Q: The target is a eukaryotic NTF2 domain-containing protein: MEEQIDLVGKAFADHYYHLFDNDRPALSSLYKPSSMLTFEGHKRQGVEDITAKLTSLPFDQCRHVINTIDSQPSFSGGIVVFISGSLQLPGEEHHLRFSQMFHLIPMLEGNFYVQNDIFRLNYG

The starting binder is a nanobody: QVQLQESGGGLVQPGGSLRLSCAASGFTFSKYWQFWVRQAPEKGLEWVSAISGDGYETYYKDSVKGRFTVSRDNAKNTLYLQMNSLKPEDAAQYYCAKIVFGGEDRANYRGQGTQVTVSS

In silico complex, binder last:
């Protein structure tokens, strides 16, 4: 049970950051009208507003490097995924550190969408 | 449309081997983690093995570790499970599966399955 949740979290993180780093507009498919993104304290709700925010970020050709992934079950088959890692931008030698939380909600057996998405750059 | 088709099941004696295959179509196979899951009669689905999209990370349920090997051929859109040293408790309907993130509703996340029977 616990191992299965961890594997889903790993698979999600791989999928999400692959899309972010290589096909950012495709991230829209992960969200629903009820979804919310908080990016560095700025809130967006719904597929259009979330997608517009994500595609407007100055992260072209960025690469996410995952350091840790923690996953926990939530009510009704949901999964909370917490990720820490670094964000590498072209031409930058110093990596930006980040933390991100997703709350995945099952749609059908084997299907999940992102209900909540919170991203923070970590200073330090 | 997304299609997953398992094959390679059959009847084998304890200690025997089988190689399962899963043909995938209708999606970019290499972008998705793939799972082998199984279901014995009147039991729930039980995960067996997982493999990352690029094939470099593999995971196994403890009861099959050392006996089963998951692999994939992304050029052929095919997932494999090599099962060695089979035990009666491995008898089940085996499915290959992907986990879908986002998208609509009725995506096929697993196939129809292939039966593995272990008997003396």
């Amino acid at each position: 049970m616990e191992e299965q949740i961890d594997l889903v979290g790993k698979a999600f993180a791989d999928h999400y950051y692959h899309l972010f780093d290589n096909d950012r507009p495709a991230l829209s498919s992960l969200y629903k009208p009820s979804s919310m993104l908080t990016f560095e304290g700025h809130k967006r709700q719904g597929v259009e507003d979330i997608t517009a925010k994500l595609t407007s970020l100055p992260f072209d050709q960025c690469r996410h490097v995952i350091n840790t992934i923690d996953s926990q079950p939530s009510f009704s088959g949901g999964i909370v995924v917490f990720i820490s890692g670094s964000l590498q931008l072209p031409g930058e030698e110093h990596h930006l550190r980040f933390s991100q939380m997703f709350h995945l909600i099952p749609m059908l057996e084997g299907n999940f969408y992102v209900q909540n998405d919170i991203f923070r750059l970590n200073y330090g | 449309q997304v299609q997953l088709q398992e094959s390679g099941g059959g009847l084998v004696q304890p200690g025997g081997s089988l190689r399962l295959s899963c043909a995938a179509s209708g999606f970019t196979f290499s972008k998705y983690w793939q799972f082998w899951v199984r279901q014995a009669p009147e039991k729930g689905l039980e995960w067996v093995s997982a493999i990352s999209g690029d094939g470099y990370e593999t995971y196994y349920k403890d009861s099959v570790k050392g006996r089963f090997t998951v692999s994939r051929d992304n050029a052929k859109n095919t997932l494999y499970l090599q099962m060695n040293s089979l035990k009666p408790e491995d008898a089940a309907q085996y499915y290959c599966a992907k986990i879908v993130f986002g998208g609509e509703d009725r995506a096929n996340y697993r196939g129809q399955g292939t039966q593995v029977t272990v008997s003396s």

Where do they meet?

A: The site combines a helical stretch of the target, from Glu3 to His18, with residues around Ser29 and a strand-and-loop region from Met107 to Tyr113. The binder's CDR1, CDR2 and framework cover the helix, while CDR3 sets Phe101 between the helix and target Phe112. Numbering is sequential along each chain and follows no antibody scheme. All structures and effects here come from a computer model of the interface, not from measurement.

Q: What does Tyr32→Ser + Trp33→Val + Phe101→Val do to the binder?

A: Predicted binding is far weaker. Three aromatic side chains disappear: Tyr32 lay against target His15, Trp33 against Lys10, Ala11 and Asp14, and Phe101 among Val8, Ala11, Phe12, His15 and Phe112. The variant cannot be placed reliably. Lost packing is a likely cause, though each edit's share is unknown. The start remains the working design.

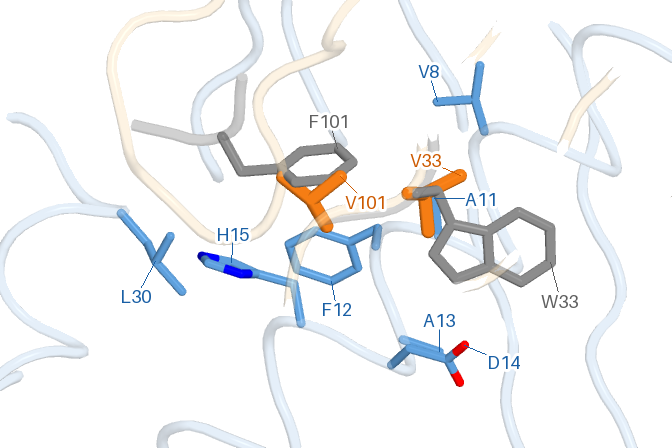
Phe101→Val and Trp33→Val are laid onto the earlier pose near target Ala11, Phe12 and Asp14, with old side chains gray, new ones orange and target residues blue. Throughout, dashed lines are the polar contacts of just the one model drawn; only those that persist from model to model count as bonds in the text.

Q: And Gly103→Ala, in CDR3?

A: It ranks about the same and is not kept. The backbone hydrogen bond to target Ser29 survives, and the new methyl group meets target Lys32 without evident benefit.

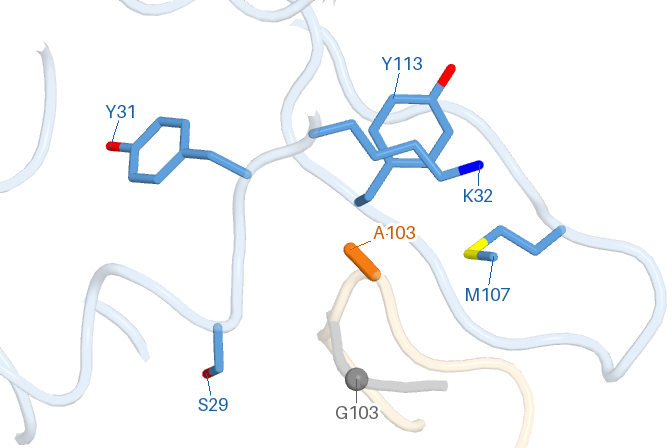
Gly103→Ala is shown with target Ser29, Lys32 and Met107.

Q: What about Arg106→Pro, further along that loop?

A: Computed binding hardly moves, so arginine stays. It only grazes target Leu108, and proline makes no lasting contact. Elsewhere, binder Ala50 reaches target Leu7 and binder Glu57 no longer sits near the like-charged target Asp14, with no net gain.

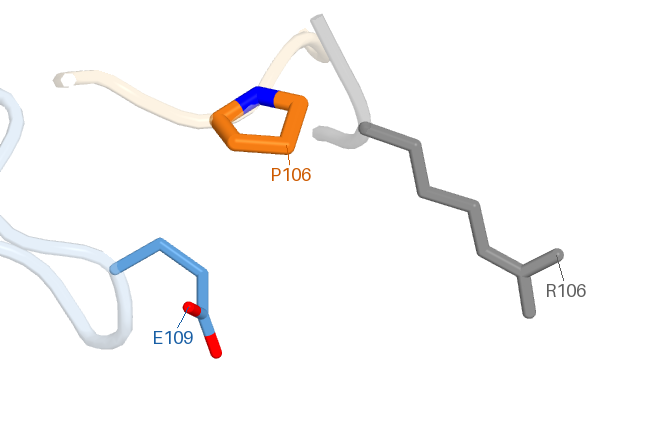
Arg106→Pro appears near target Glu109, with the old binder laid onto the new pose.

Q: How does Trp33→Leu fare in CDR1?

A: The variant is predicted to bind more weakly and is dropped. Tryptophan spreads over target Lys10, Ala11 and Asp14 and hydrogen-bonds to that aspartate. Leucine offers less surface and no side-chain donor, which may explain the loss, although its pose is uncertain.

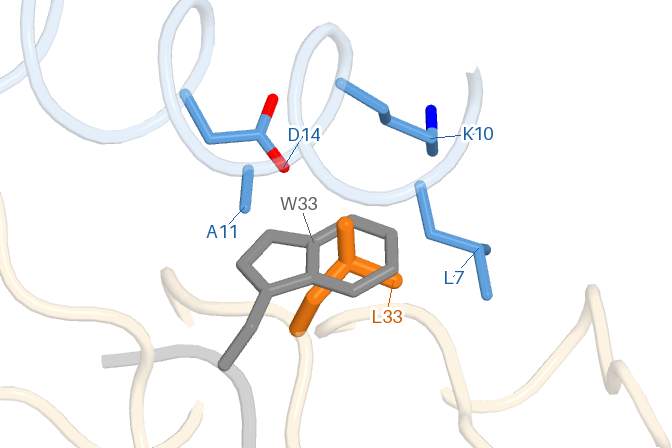
Trp33→Leu is shown with target Leu7, Lys10, Ala11 and Asp14.

Q: What happens with Gly102→Trp in CDR3?

A: It ranks worse and is set aside. The backbone bond to target Phe112 persists, and the new residue adds hydrogen bonds to target Tyr31 and Asn111, plus packing against Lys32, Met107 and Tyr113. Binder Glu104 also bonds to target His15. However, binder Phe101 loses target Val8 and Ala11, suggesting that the bulky ring gains its contacts by unseating a more valuable neighbor.

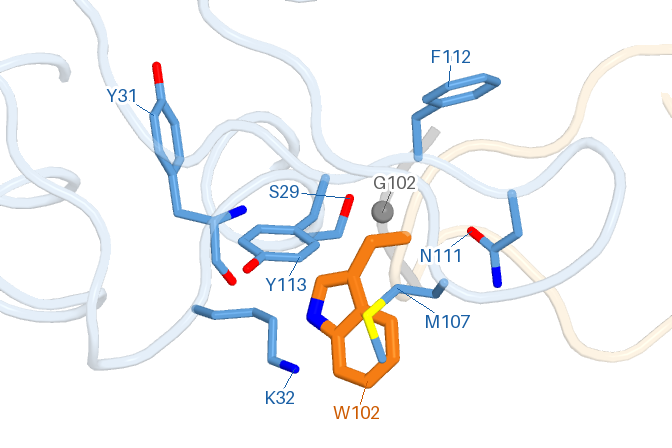
Gly102→Trp appears among target Tyr31, Lys32, Met107 and Tyr113.

Q: And Phe35→Tyr, in CDR1?

A: Computed binding goes down, so phenylalanine stays. Either ring rests on target Leu7, and the variant even adds contacts from binder Ala50 to Leu7 and binder Tyr59 to target Lys10. These do not explain the decline; perhaps the hydroxyl is poorly suited to a nonpolar patch.

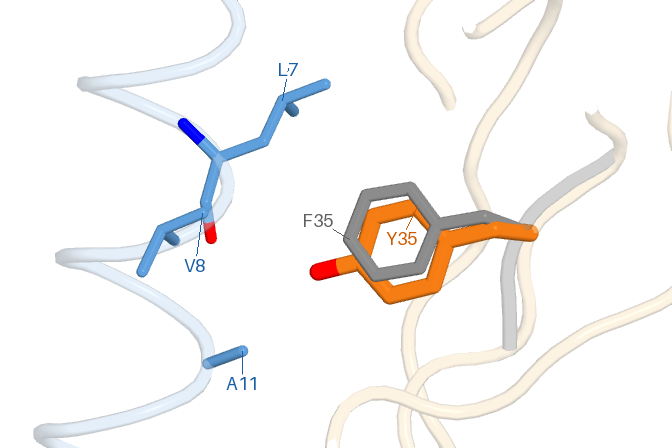
Phe35→Tyr is shown beside target Leu7, Val8 and Ala11.

Q: What does Trp33→Val do by itself?

A: This variant ranks lower and is not kept. It has no dependable pose, but valine, like leucine, lacks tryptophan's broad face and cannot donate a side-chain hydrogen bond to target Asp14. Hydrophobicity alone seems insufficient here.

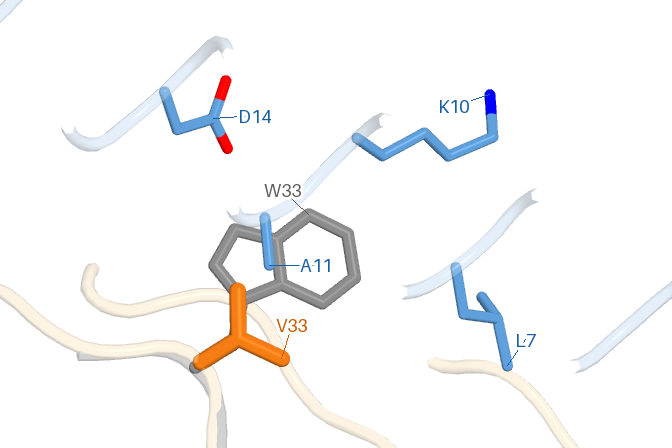
Trp33→Val is laid onto the earlier pose beside target Lys10, Ala11 and Asp14.

Q: How about Gly103→Met?

A: Predicted binding is essentially unchanged, and glycine remains. Methionine keeps the backbone bond to target Ser29 and reaches target Met107, while binder Ala50 meets target Leu7. Together with alanine, this suggests that the side chain here matters little.

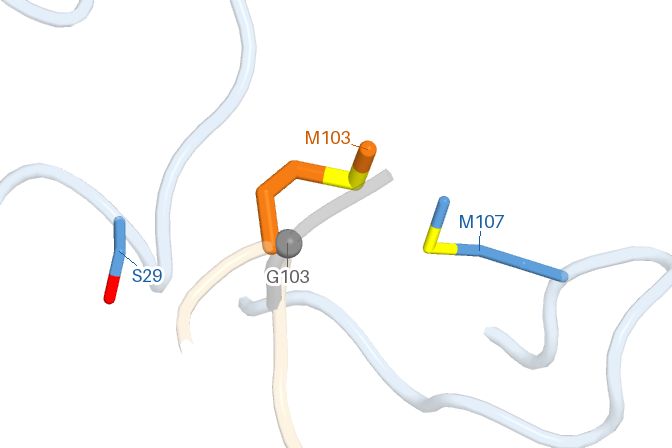
Gly103→Met appears with target Ser29 and Met107.

Q: What comes of Lys31→Asn + Phe101→Ser + Gly102→Val?

A: It ranks far worse, leaving the working design as it was. Originally, Lys31 leans on target His18, Phe101 fills a largely nonpolar patch, and Gly102 bonds to the backbone of target Phe112. The new arrangement is unclear. Replacing a large ring with small, polar serine is a plausible cause, but the edits are not separated.

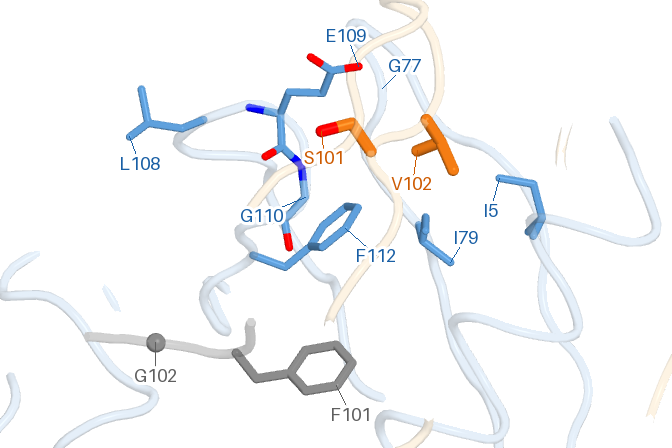
Phe101→Ser and Gly102→Val are laid onto the earlier pose, with target Leu108, Glu109, Gly110 and Phe112 drawn.

Q: And Gly102→Ser?

A: Predicted binding is stronger, and this becomes the working design. Serine keeps the backbone pairing with target Phe112 and adds a hydrogen bond from its own backbone to target Asn111. Tryptophan made that bond too, but serine is apparently small enough to leave binder Phe101 seated. Binder Lys31 loses its packing on target His18, and binder Glu57 is no longer close to target Asp14, which may ease repulsion.

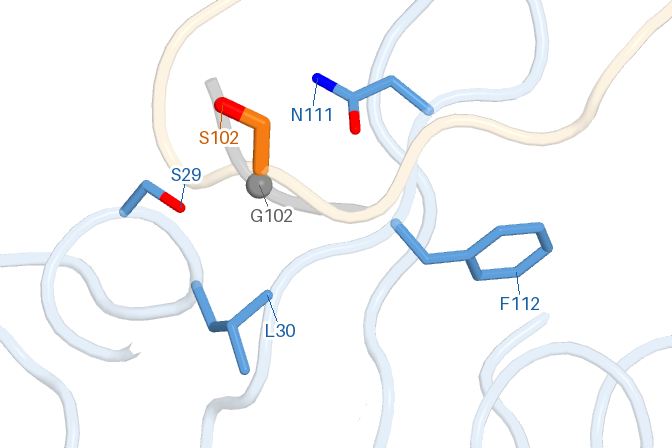
Gly102→Ser is shown with target Ser29, Leu30, Asn111 and Phe112.

Q: What does Lys31→Asp do in CDR1?

A: Computed binding goes up, so it joins Ser102 in the working design. Both side chains merely brush target His18. Binder Trp33 picks up packing on target Asp14, although binder Glu57 returns near that same acid. An acidic group may suit the histidine better than lysine does, but the contacts give no firm explanation.

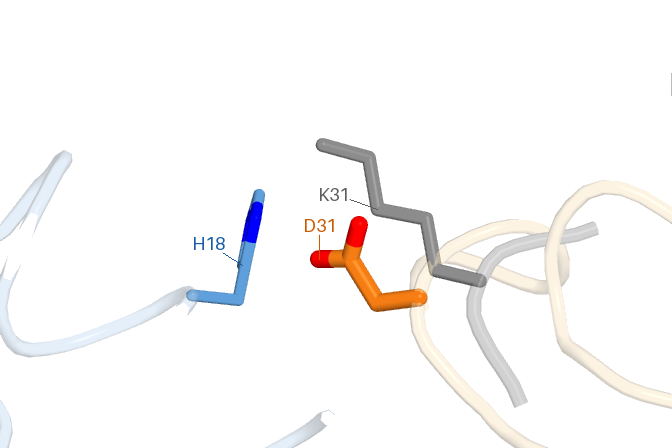
Lys31→Asp appears beside target His18.

Q: How does Ala107→Lys fare in CDR3?

A: The ranking is about level, and alanine stays. It only skims target Glu109, and lysine forms no stable contact despite its complementary charge.

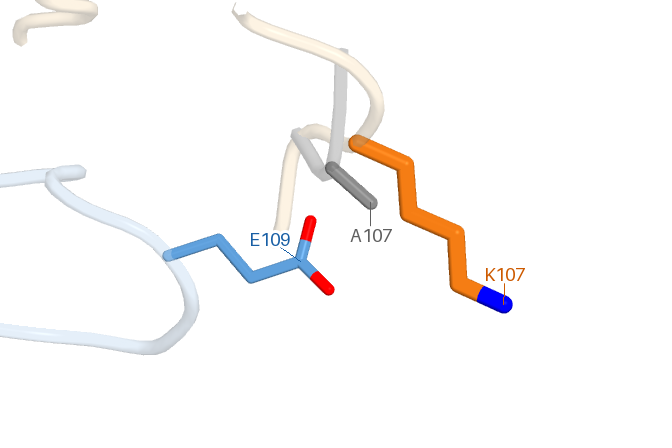
Ala107→Lys is shown near target Glu109.

Q: What about Phe101→Leu?

A: The variant is predicted to bind far more weakly and is discarded. Phenylalanine bridges the target's helical Val8, Ala11, Phe12 and His15 and its strand residue Phe112. With leucine, no trustworthy pose emerges. The site probably needs the size and flatness of the ring as well as its nonpolar character.

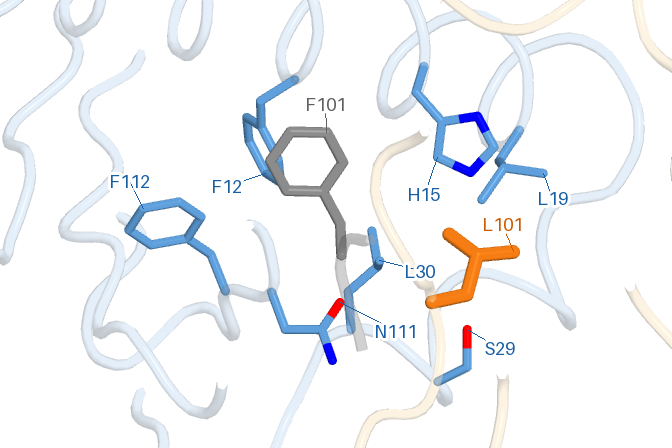
Phe101→Leu appears among target Phe12, His15, Leu30 and Phe112.

Q: And Phe35→Tyr, now with Asp31 and Ser102 in the binder?

A: It ranks far lower, a larger drop than before, and is not kept. Contact with target Leu7 persists, while target Lys10 gains a salt bridge from binder Glu57 and a hydrogen bond from binder Tyr59. Again the contacts leave the loss unexplained, though burying a hydroxyl could be costly.

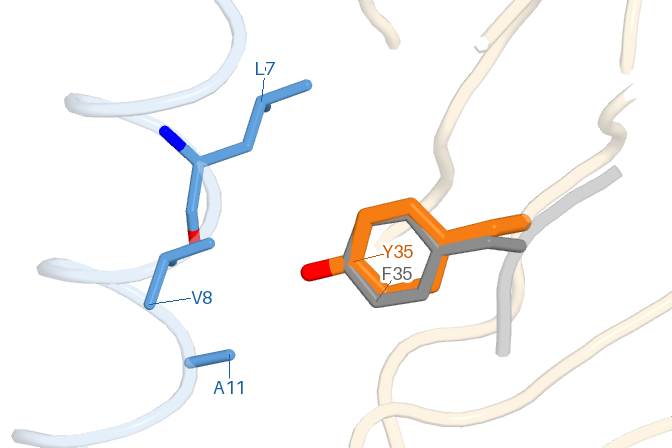
Phe35→Tyr is drawn with target Leu7, Val8 and Ala11.

Q: What happens with Gln34→Met + Arg106→Gln + Ala107→Lys?

A: This variant is predicted to bind more tightly, and all three edits enter the working design. Position 34, in CDR1, has no consistent target contact before or after. Where Arg106 grazed target Asn111, Gln106 bonds to it through its backbone. Lys107 and binder Asp105 now rest against target Glu109, and binder Glu57 is again clear of target Asp14. Ala107→Lys alone made no difference, so the other edits probably contribute, but none can be credited individually.

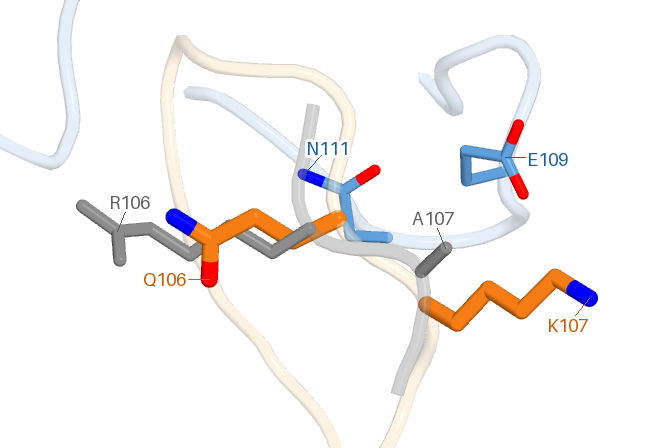
Arg106→Gln and Ala107→Lys are shown with target Glu109 and Asn111.

Q: How does Phe101→Leu do on this working design?

A: Computed binding goes down sharply, so phenylalanine stays. The ring held the same helix and strand residues as before, and the leucine variant again cannot be positioned with confidence. The added CDR3 contacts apparently cannot compensate.

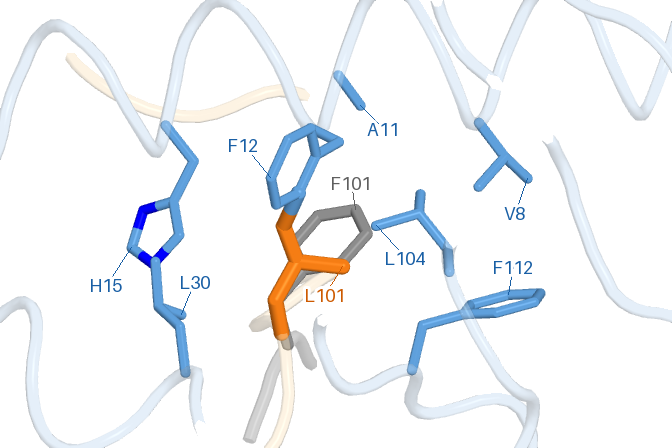
Phe101→Leu is drawn with target Val8, Ala11, Phe12, His15 and Phe112.

Q: Which design ranks highest overall?

A: The one carrying Lys31→Asp + Gln34→Met + Gly102→Ser + Arg106→Gln + Ala107→Lys. It ranks far better than the start, and its interface is confidently predicted.

Its sequence is: QVQLQESGGGLVQPGGSLRLSCAASGFTFSDYWMFWVRQAPEKGLEWVSAISGDGYETYYKDSVKGRFTVSRDNAKNTLYLQMNSLKPEDAAQYYCAKIVFSGEDQKNYRGQGTQVTVSS

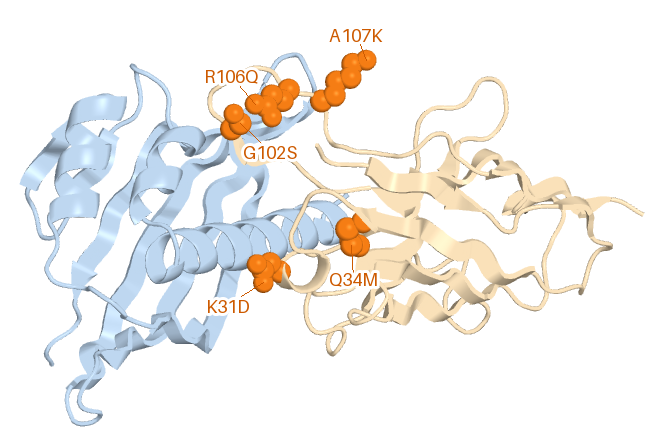
The final complex shows the target in pale blue, the binder in pale orange and the side chains that differ from the start as orange spheres.

Q: What does this target want from a binder?

A: The predictions favor aromatic binder residues against the helix: Phe101 between target Phe12, its neighbors and Phe112; Trp33 across target Lys10 and Ala11, bonding to Asp14; and Phe35 on target Leu7. Binder Tyr32, Trp47 and Tyr59 extend that cover, though their individual contributions are untested.

They also favor a CDR3 backbone that hydrogen-bonds to target Ser29, Asn111 and Phe112, with a small serine at binder position 102. Aspartate is preferred over lysine at 31, where it bonds to target His18 in the final model, and Met34, Gln106 and Lys107 are favored as a set. Position 103 tolerates alanine or methionine without gain.

The predictions disfavor smaller aliphatic side chains at 33 or 101, tyrosine at 35 and a bulky tryptophan at 102, even when an edit brings extra contacts.